# Mutating a minibinder against a Chromadorea SCP2 domain-containing protein

The target was an SCP2 domain-containing protein from Chromadorea.

Target sequence: MMRDRAGKPKKTGSKSKSWDIDKKDRNREKTETETKDVVKQNPDAARSVKASVLYVITQNGKEAGKFTLDLKNEPFSVYQGDVKNGEKPTATVTVDDEDFVKIASGQLAPQKALMSGKLKVKGNVMVLQKLQGVMEKQKSKL

Starting binder sequence: SDDDDEEIAKLLYIAKWSKKTVEKKLRRAKGAKARRVAREFRTAVREFTEVKREYAALKASGKSKSKAAKKRIKSRLRSIAYRFLDLEDEV

A model of the two together, with the target as the first chain:
């Protein structure tokens, strides 16, 4: 009676697998959408970045997705996958999906993430500082 | 080595970035806590200036390959970067 009606493991297990897949997709999609919105709302700040950034999003240490933020060429864009035409990104940023959400929301300072190894950058790290400047401009409007 | 120089460059950049963040927060901060953080910040800035000068002197001196000197500089820079990060959180 109590185990069968409490059925927590069975109900939770079934829905949690489906829910986990949907959650991972929503986190990635939410972050990409937020990045697009910040760029659109802050065109002068975005124009000052003059760089392309490849984000490599990981889960449990394994690559789970990639997207490119192109602030090098107008019109600016955010799209899935590597930089188009085989071009080399100005910077490649590798970060866990949950840490990325914390950085984007301001819960985790990018400088702290770099020191702890949660955020890894190949290429020009100054791009991250410029990108944080764009995020700060967005916050000042709110 | 070249690896040591790359790590020192990374630590210099992170420290510089966190230093700027503390400066920005202190411009808006008020009260006794902000004054205490400002005093500790000035001390950390002096230490940062000193280690930057030491690294520049090392590079100029022909001792630029000294592993022991670079290890000391990395340790100091790491400590300074963490101190700026702590101050960043306190403001």
């Amino acid at each position: 009676m109590m185990r069968d009606r409490a059925g927590k493991p069975k109900k939770t297990g079934s829905k949690s697998k489906s829910w986990d897949i949907d959650k991972k997709d929503r986190n990635r999609e939410k972050t990409e959408t937020e990045t697009k919105d910040v760029v659109k709302q802050n065109p002068d700040a975005a124009r000052s970045v003059k760089a392309s950034v490849l984000y490599v999003i990981t889960q449990n240490g394994k690559e789970a997705g990639k997207f490119t933020l192109d602030l090098k060429n107008e019109p600016f864009s955010v799209y899935q996958g590597d930089v188009k035409n085989g071009e080399k990104p100005t910077a490649t940023v590798t970060v866990d999906d949950e840490d990325f959400v914390k950085i984007a929301s301001g819960q985790l300072a990018p400088q702290k993430a770099l020191m702890s190894g949660k955020l890894k950058v190949k290429g020009n790290v100054m791009v991250l500082q410029k990108l944080q400047g764009v995020m700060e401009k967005q916050k000042s409007k709110l | 080595s070249d690896d040591d120089d790359e790590e020192i460059a990374k630590l210099l950049y992170i420290a510089k970035w966190s230093k700027k963040t503390v400066e920005k927060k202190l411009r808006r901060a008020k009260g006794a806590k902000a004054r205490r953080v400002a005093r500790e910040f000035r001390t950390a800035v002096r230490e940062f200036t000193e280690v930057k000068r030491e690294y520049a002197a090392l590079k100029a001196s022909g001792k630029s390959k000294s592993k022991a000197a670079k290890k000391r500089i990395k340790s100091r820079l790491r400590s300074i970067a963490y101190r700026f990060l702590d101050l960043e959180d306190e403001v």

All structures and binding outcomes here were predicted from computer models, not measured.

## Candidate 1: Tyr13 to Gln and Lys59 to Arg

In the starting binder, the first template, Tyr13 on helix 1 lay against the target's Val125, Met126 and Gln129, hydrogen-bonding to the last. Lys59 on helix 2 had no lasting target contact. The predicted verdict on the pair was improved binding, and this candidate became the template.

Gln13 kept only the Val125 contact, and Arg59 stayed off the interface. The binder's Trp17 gained contact with Val125, and its Arg78 with the target's Met115. Removing the bulky ring may have let helix 1 settle differently, but neither mutation was tested alone.

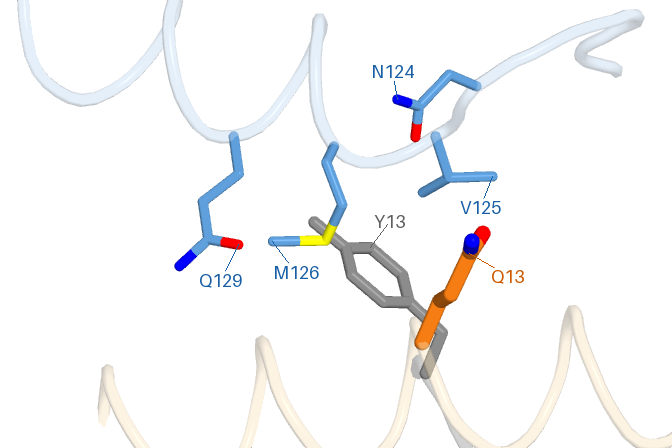
Tyr13 to Gln near the target's Asn124, Val125, Met126 and Gln129, with the old side chain gray, the new one orange and target residues blue. Only one of the repeated predictions is pictured each time, with dashes for its possible hydrogen bonds; the text counts only contacts that most of the models share.

## Candidate 2: Thr21 to Asp

Thr21, on helix 1, hydrogen-bonded to the target's Gln111. The mutation was predicted to stabilize the complex greatly, and it was carried into the template.

Asp21 kept that bond, and a carboxylate may accept it more strongly than a hydroxyl does. The contacts did not explain so large a gain, however: Asp21 sat near the target's like-charged Glu136, and the binder's Asp89 lost its salt bridge to the target's Lys112.

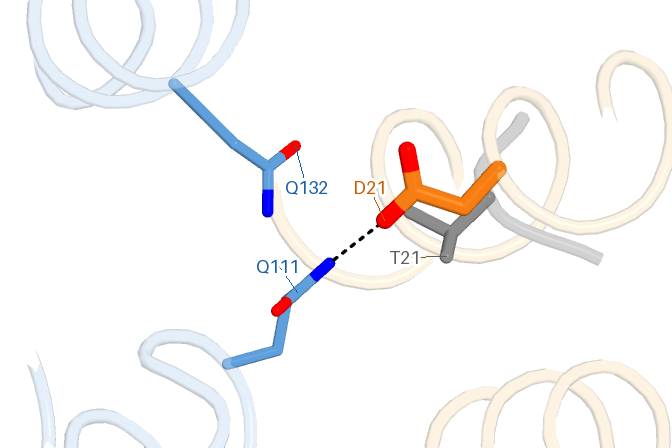
Thr21 to Asp, with the target's Gln111 and Gln132.

## Candidate 3: Ala9 to Ile

Ala9, on helix 1, made no regular contact with the target. The mutation made the binder bind about the same in the model, so the template stayed.

Ile9 did not reach the target either, which probably explained the tolerance. The binder's Gln13 gained a hydrogen bond to the target's Val125 backbone, without evident benefit.

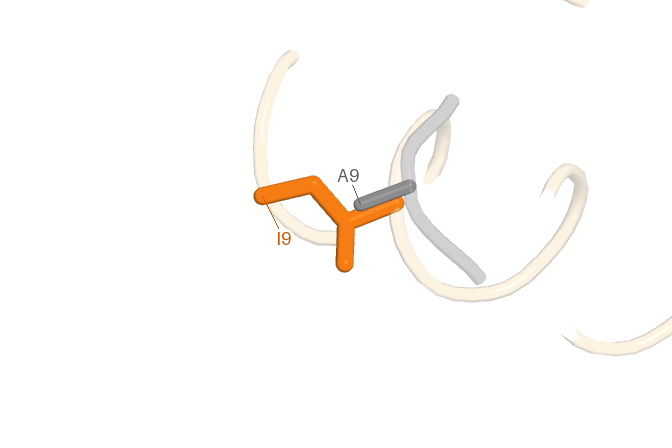
Ala9 to Ile, with no target residue near enough to draw.

## Candidate 4: Ile14 to Met and Tyr82 to Gln

Ile14, on helix 1, nestled against the target's Gln111, Leu114 and Met115, while Tyr82, on helix 3, met Lys112 and Met115. Against the template, this variant was predicted to bind much more weakly, and it was dropped.

Met14 lost Gln111, and Gln82 only grazed Met115. Trading a branched side chain for a flexible one, and a ring for a small polar group, probably loosened the packing around Met115, though either could have dominated.

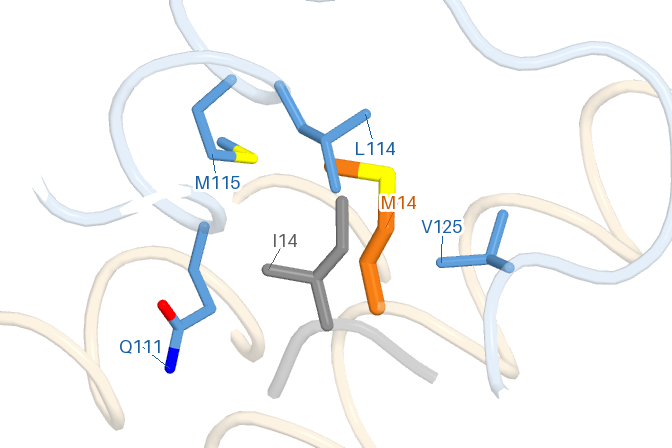
Ile14 to Met, with the target's Gln111, Leu114, Met115 and Val125.

## Candidate 5: Trp17 to Phe and Tyr82 to Trp

Trp17, on helix 1, touched the target's Pro110, Gln111, Val125, Leu128, Gln129 and Gln132, and hydrogen-bonded to Gln132. Tyr82 rested on the target's Lys112 and Met115. Swapping in both mutations left a far weaker predicted binder, which was set aside.

Phe17 picked up Met126 but lost Pro110, Val125 and the hydrogen bond, having a smaller ring with no NH donor. Trp82 kept the tyrosine's partners, making position 17 the likelier, though unproven, cause.

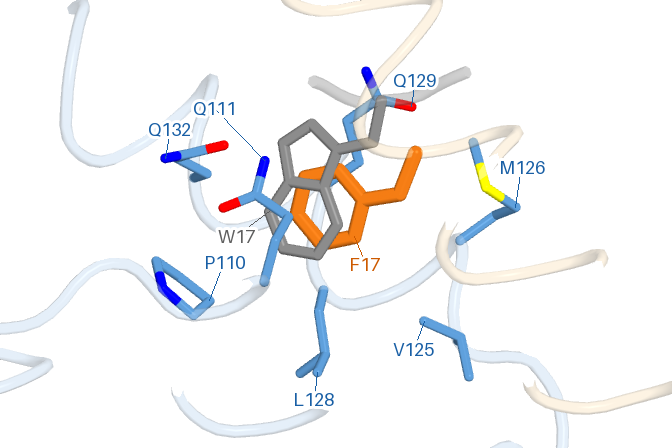
Trp17 to Phe amid the target's Pro110, Gln111, Val125, Met126, Leu128, Gln129 and Gln132.

## Candidate 6: Lys16 to Leu

Lys16, on helix 1, had no consistent target partner. With leucine in place, the binder roughly matched the template in predicted binding and did not replace it.

Leu16 just brushed the target's Met126, presumably burying too little surface to matter.

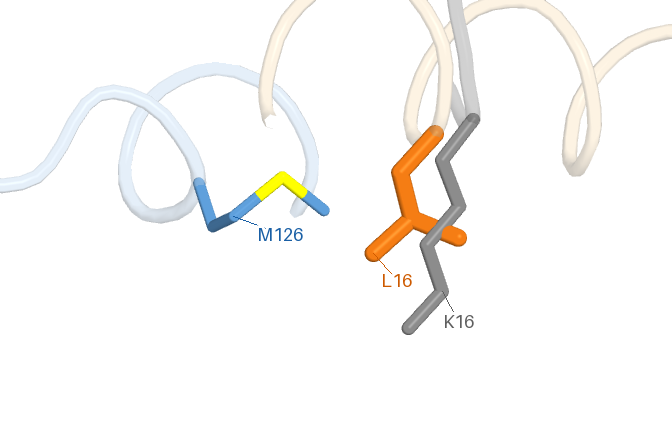
Lys16 to Leu beside the target's Met126.

## Candidate 7: Ile14 to Lys and Leu85 to Ile

Ile14 sat against the target's Gln111, Leu114 and Met115, and Leu85, on helix 3, against Gln111 and Lys112. The computed verdict was sharply reduced binding, and the template was kept.

The model found no reliable placement for this binder. Burying lysine's charge against leucine and methionine would be costly, although the change at position 85 may have contributed.

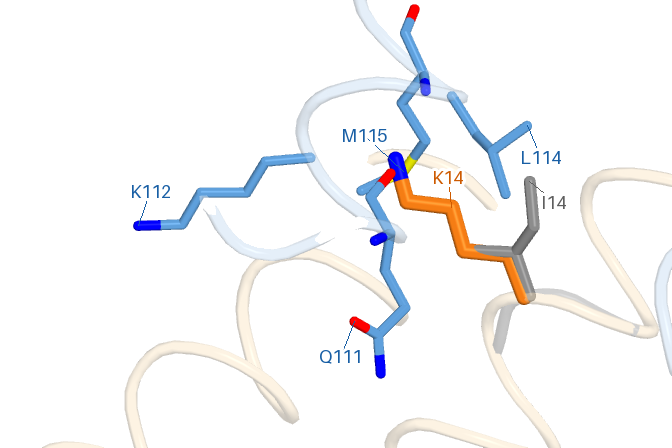
Ile14 to Lys, overlaid on the template's pose, with the target's Gln111, Lys112, Leu114 and Met115.

## Candidate 8: Leu11 to Arg and Lys20 to Met

On helix 1, Leu11 skimmed the target's Met115 and Lys20 skimmed its Gln129. The pair left the complex's predicted stability essentially unchanged and was not adopted.

Arg11 made no persistent contact, while Met20 settled against Gln129. Both positions seemed peripheral, though opposing effects could have cancelled.

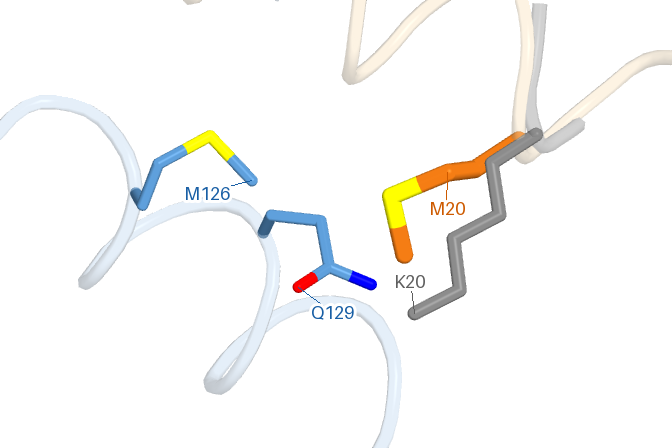
Lys20 to Met, with the target's Met126 and Gln129.

## Candidate 9: Asp21 to Glu and Ala81 to Leu

Asp21 hydrogen-bonded to the target's Gln111, and Ala81, on helix 3, touched its Met115. These mutations made the binder bind much worse in the model and were discarded.

Glu21 lost the hydrogen bond while remaining near the target's negative Glu136. Leu81 still touched Met115, but the binder's Ile14 no longer did, suggesting that the larger side chain crowded it out.

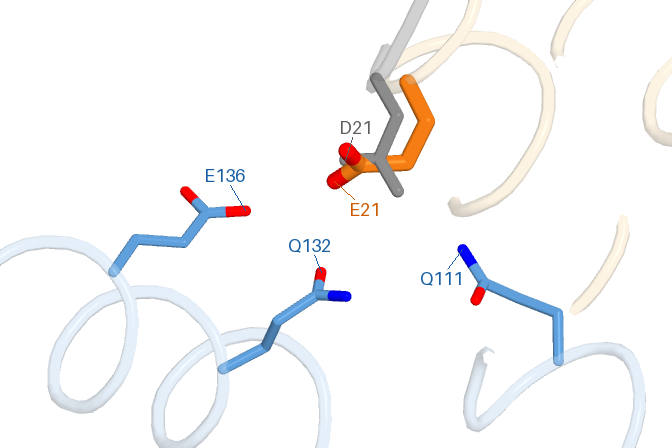
Asp21 to Glu, with the target's Gln111, Gln132 and Glu136.

## Candidate 10: Ile14 to Val, Ala81 to Leu and Leu85 to Val

Ile14 contacted the target's Gln111, Leu114 and Met115, Ala81 its Met115, and Leu85 its Gln111 and Lys112. The variant was predicted to bind far more weakly than the template, which remained.

Val14 exchanged Met115 for Val125, Val85 lost Gln111, and Leu81 stayed on Met115. All were still hydrophobic, so shape was the probable problem, though the effects could not be separated.

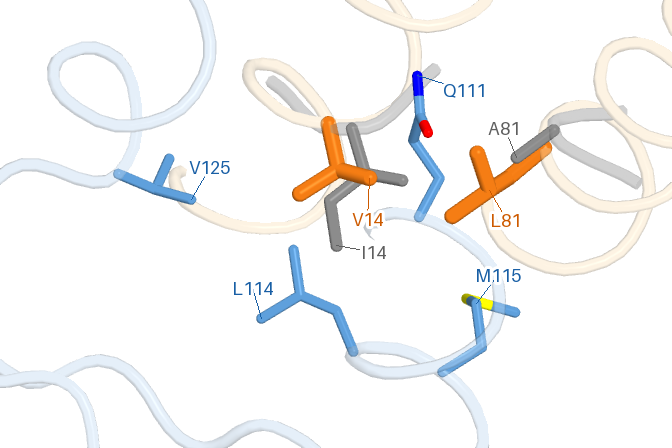
Ile14 to Val and Ala81 to Leu, with the target's Gln111, Leu114, Met115 and Val125.

## Candidate 11: Leu11 to Ile, Trp17 to Phe and Lys20 to Leu

Leu11 and Lys20 lightly touched the target's Met115 and Gln129, respectively, while Trp17 spanned Pro110 to Gln132. Swapping in all three gave a much weaker predicted binder, and the template stood.

Ile11 lost contact, and Leu20 grazed the target's Met126 and Gln129. Phe17 again gave up Val125 and the Gln132 hydrogen bond, strengthening the suspicion that phenylalanine could not replace the indole.

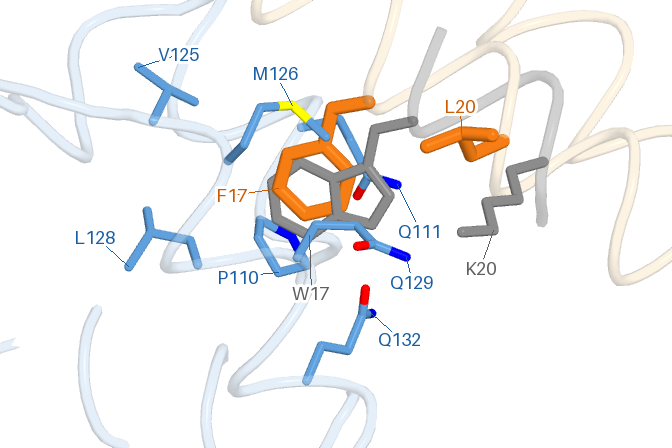
Trp17 to Phe and Lys20 to Leu, with the target's Pro110, Gln111, Val125, Met126, Leu128, Gln129 and Gln132.

## Candidate 12: Ala9 to Ile, Lys20 to Leu and Val45 to Ala

Neither Ala9 nor Val45, on helix 2, engaged the target, and Lys20 only brushed its Gln129. With these mutations in place, the binder outperformed the template in predicted binding and succeeded it.

Ile9 and Ala45 stayed clear of the target, and Leu20 lightly met its Met126 and Gln129. The binder's Gln13 now hydrogen-bonded to the target's Asn124 and Val125 backbone. Subtle reseating of helix 1 might explain the gain, but no single mutation could be credited, and Ile9 alone had been neutral.

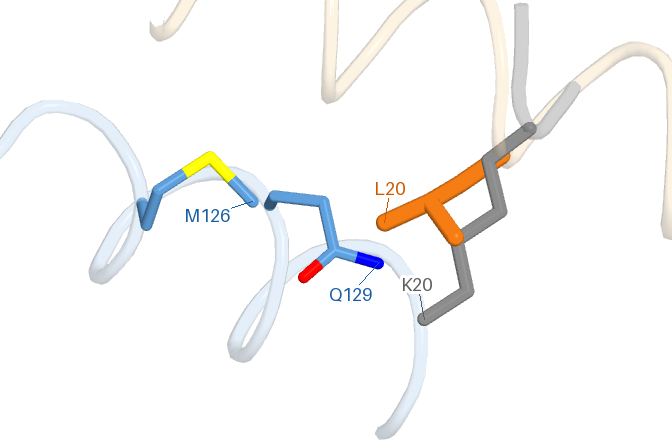
Lys20 to Leu, with the target's Met126 and Gln129.

## Candidate 13: Gln13 to Tyr and Tyr82 to Trp

Besides hydrogen-bonding to the target's Asn124 and Val125 backbone, Gln13 lay against Val125 and Met126. Tyr82 rested on the target's Met115. The predicted verdict was reduced binding, so neither mutation was kept.

Tyr13 retained the packing but not the hydrogen bonds. Trp82 added the target's Lys112, while the binder's Arg78 lost a hydrogen bond to the Met115 backbone. This fitted a preference for glutamine at position 13, as in candidate 1, without isolating it.

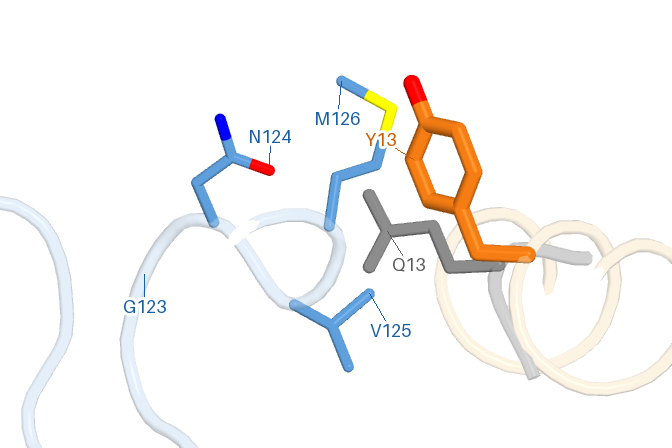
Gln13 to Tyr, with the target's Gly123, Asn124, Val125 and Met126.

## Candidate 14: Ile14 to Leu, Trp17 to Gln and Lys24 to Arg

Ile14 and Trp17 together covered target residues from Pro110 to Gln132, and Lys24, further along helix 1, formed a salt bridge with the target's Glu136. The mutations were predicted to destabilize the complex severely and were not retained.

No dependable bound arrangement emerged. Leucine and arginine preserved their positions' general chemistry, so losing the indole was the main suspect.

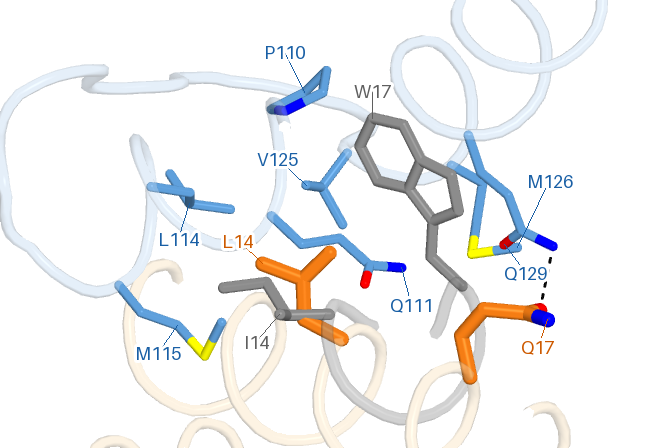
Trp17 to Gln and Ile14 to Leu, with the target's Pro110, Gln111, Leu114, Met115, Val125, Met126 and Gln129.

## Candidate 15: Trp17 to Gln

Trp17 lay among the target's Pro110, Gln111, Val125, Leu128, Gln129 and Gln132. This mutation alone made the binder bind far worse in the model, and the template held.

The binder again could not be placed with confidence. Glutamine can donate a hydrogen bond, so the broad ring surface was probably what it failed to supply.

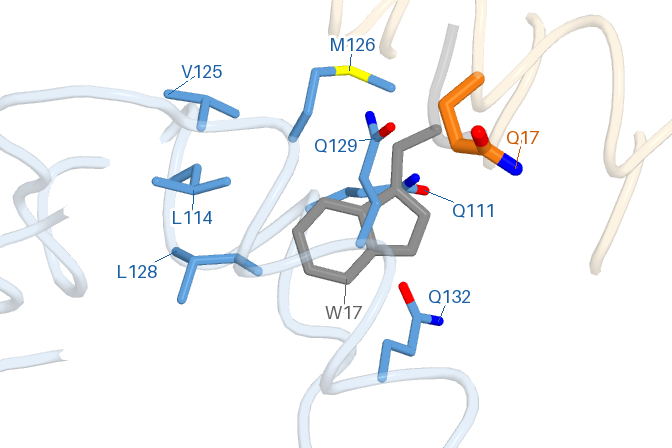
Trp17 to Gln, with the target's Gln111, Leu114, Val125, Met126, Leu128, Gln129 and Gln132.

## Candidate 16: Ile14 to Arg

Ile14 fitted against the target's Gln111, Leu114 and Met115. Compared with the template, the variant was expected to bind much more weakly, and it was abandoned.

As with lysine here, the model gave no trustworthy complex. A long, charged side chain apparently could not be accommodated on this largely nonpolar patch.

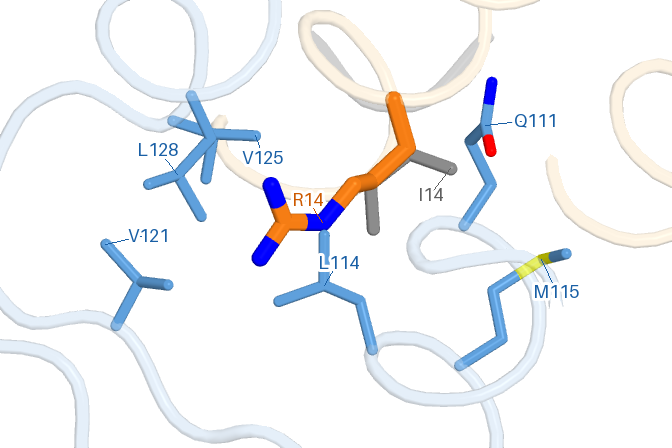
Ile14 to Arg, overlaid on the template's pose, with the target's Gln111, Leu114, Met115, Val121, Val125 and Leu128.

## Candidate 17: Asp21 to Glu

Asp21 held its hydrogen bond to the target's Gln111. Swapping in glutamate left a weaker predicted binder, so aspartate stayed.

Glu21 merely grazed the target's Gln111 and Gln132, and the binder's Gln13 lost its bond to Asn124. With charge unchanged, the extra methylene probably put the carboxylate out of position.

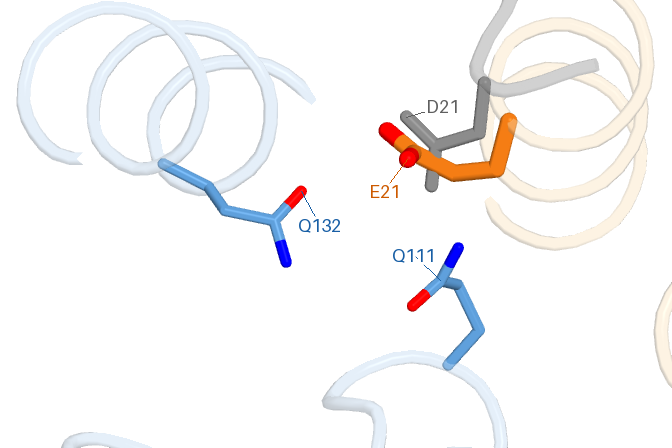
Asp21 to Glu, with the target's Gln111 and Gln132.

## What this target wants from a binder

Candidate 12 was the best overall, with a confidently modelled interface and far better predicted binding than the start. It carried Ile9, Gln13, Leu20, Asp21, Ala45 and Arg59.

Final binder sequence: SDDDDEEIIKLLQIAKWSKLDVEKKLRRAKGAKARRVAREFRTAAREFTEVKREYAALRASGKSKSKAAKKRIKSRLRSIAYRFLDLEDEV

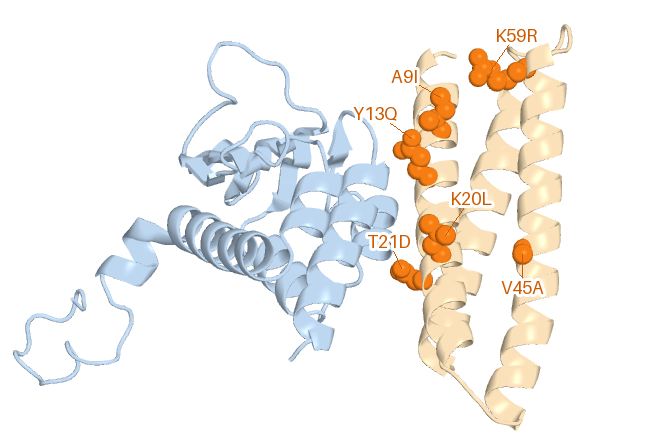
The whole final complex, with the target pale blue, the binder pale orange and side chains that differ from the start as orange spheres.

The predictions favored a hydrophobic center on helix 1: isoleucine at position 14 against the target's Leu114 and Met115, and tryptophan at 17, reaching Val125 and Leu128 and hydrogen-bonding to Gln132. Around it, they favored a short acid at 21 for the target's Gln111 and, less certainly, glutamine at 13 for Asn124 and the Val125 backbone. The binder's Lys10 bonded to the target's Val121 backbone and its Lys24 paired with Glu136, though neither was tested alone.

On helix 3, Arg78, Ala81 and Tyr82 gathered around the target's Met115, and Leu85 met its Gln111 and Lys112. Changes at 81, 82 or 85 appeared only in poorer candidates, always alongside other mutations. Binder positions 9, 11, 16 and 20 looked more forgiving.

The predictions argued against positive charge at 14, a smaller side chain at 17 and a longer acid at 21.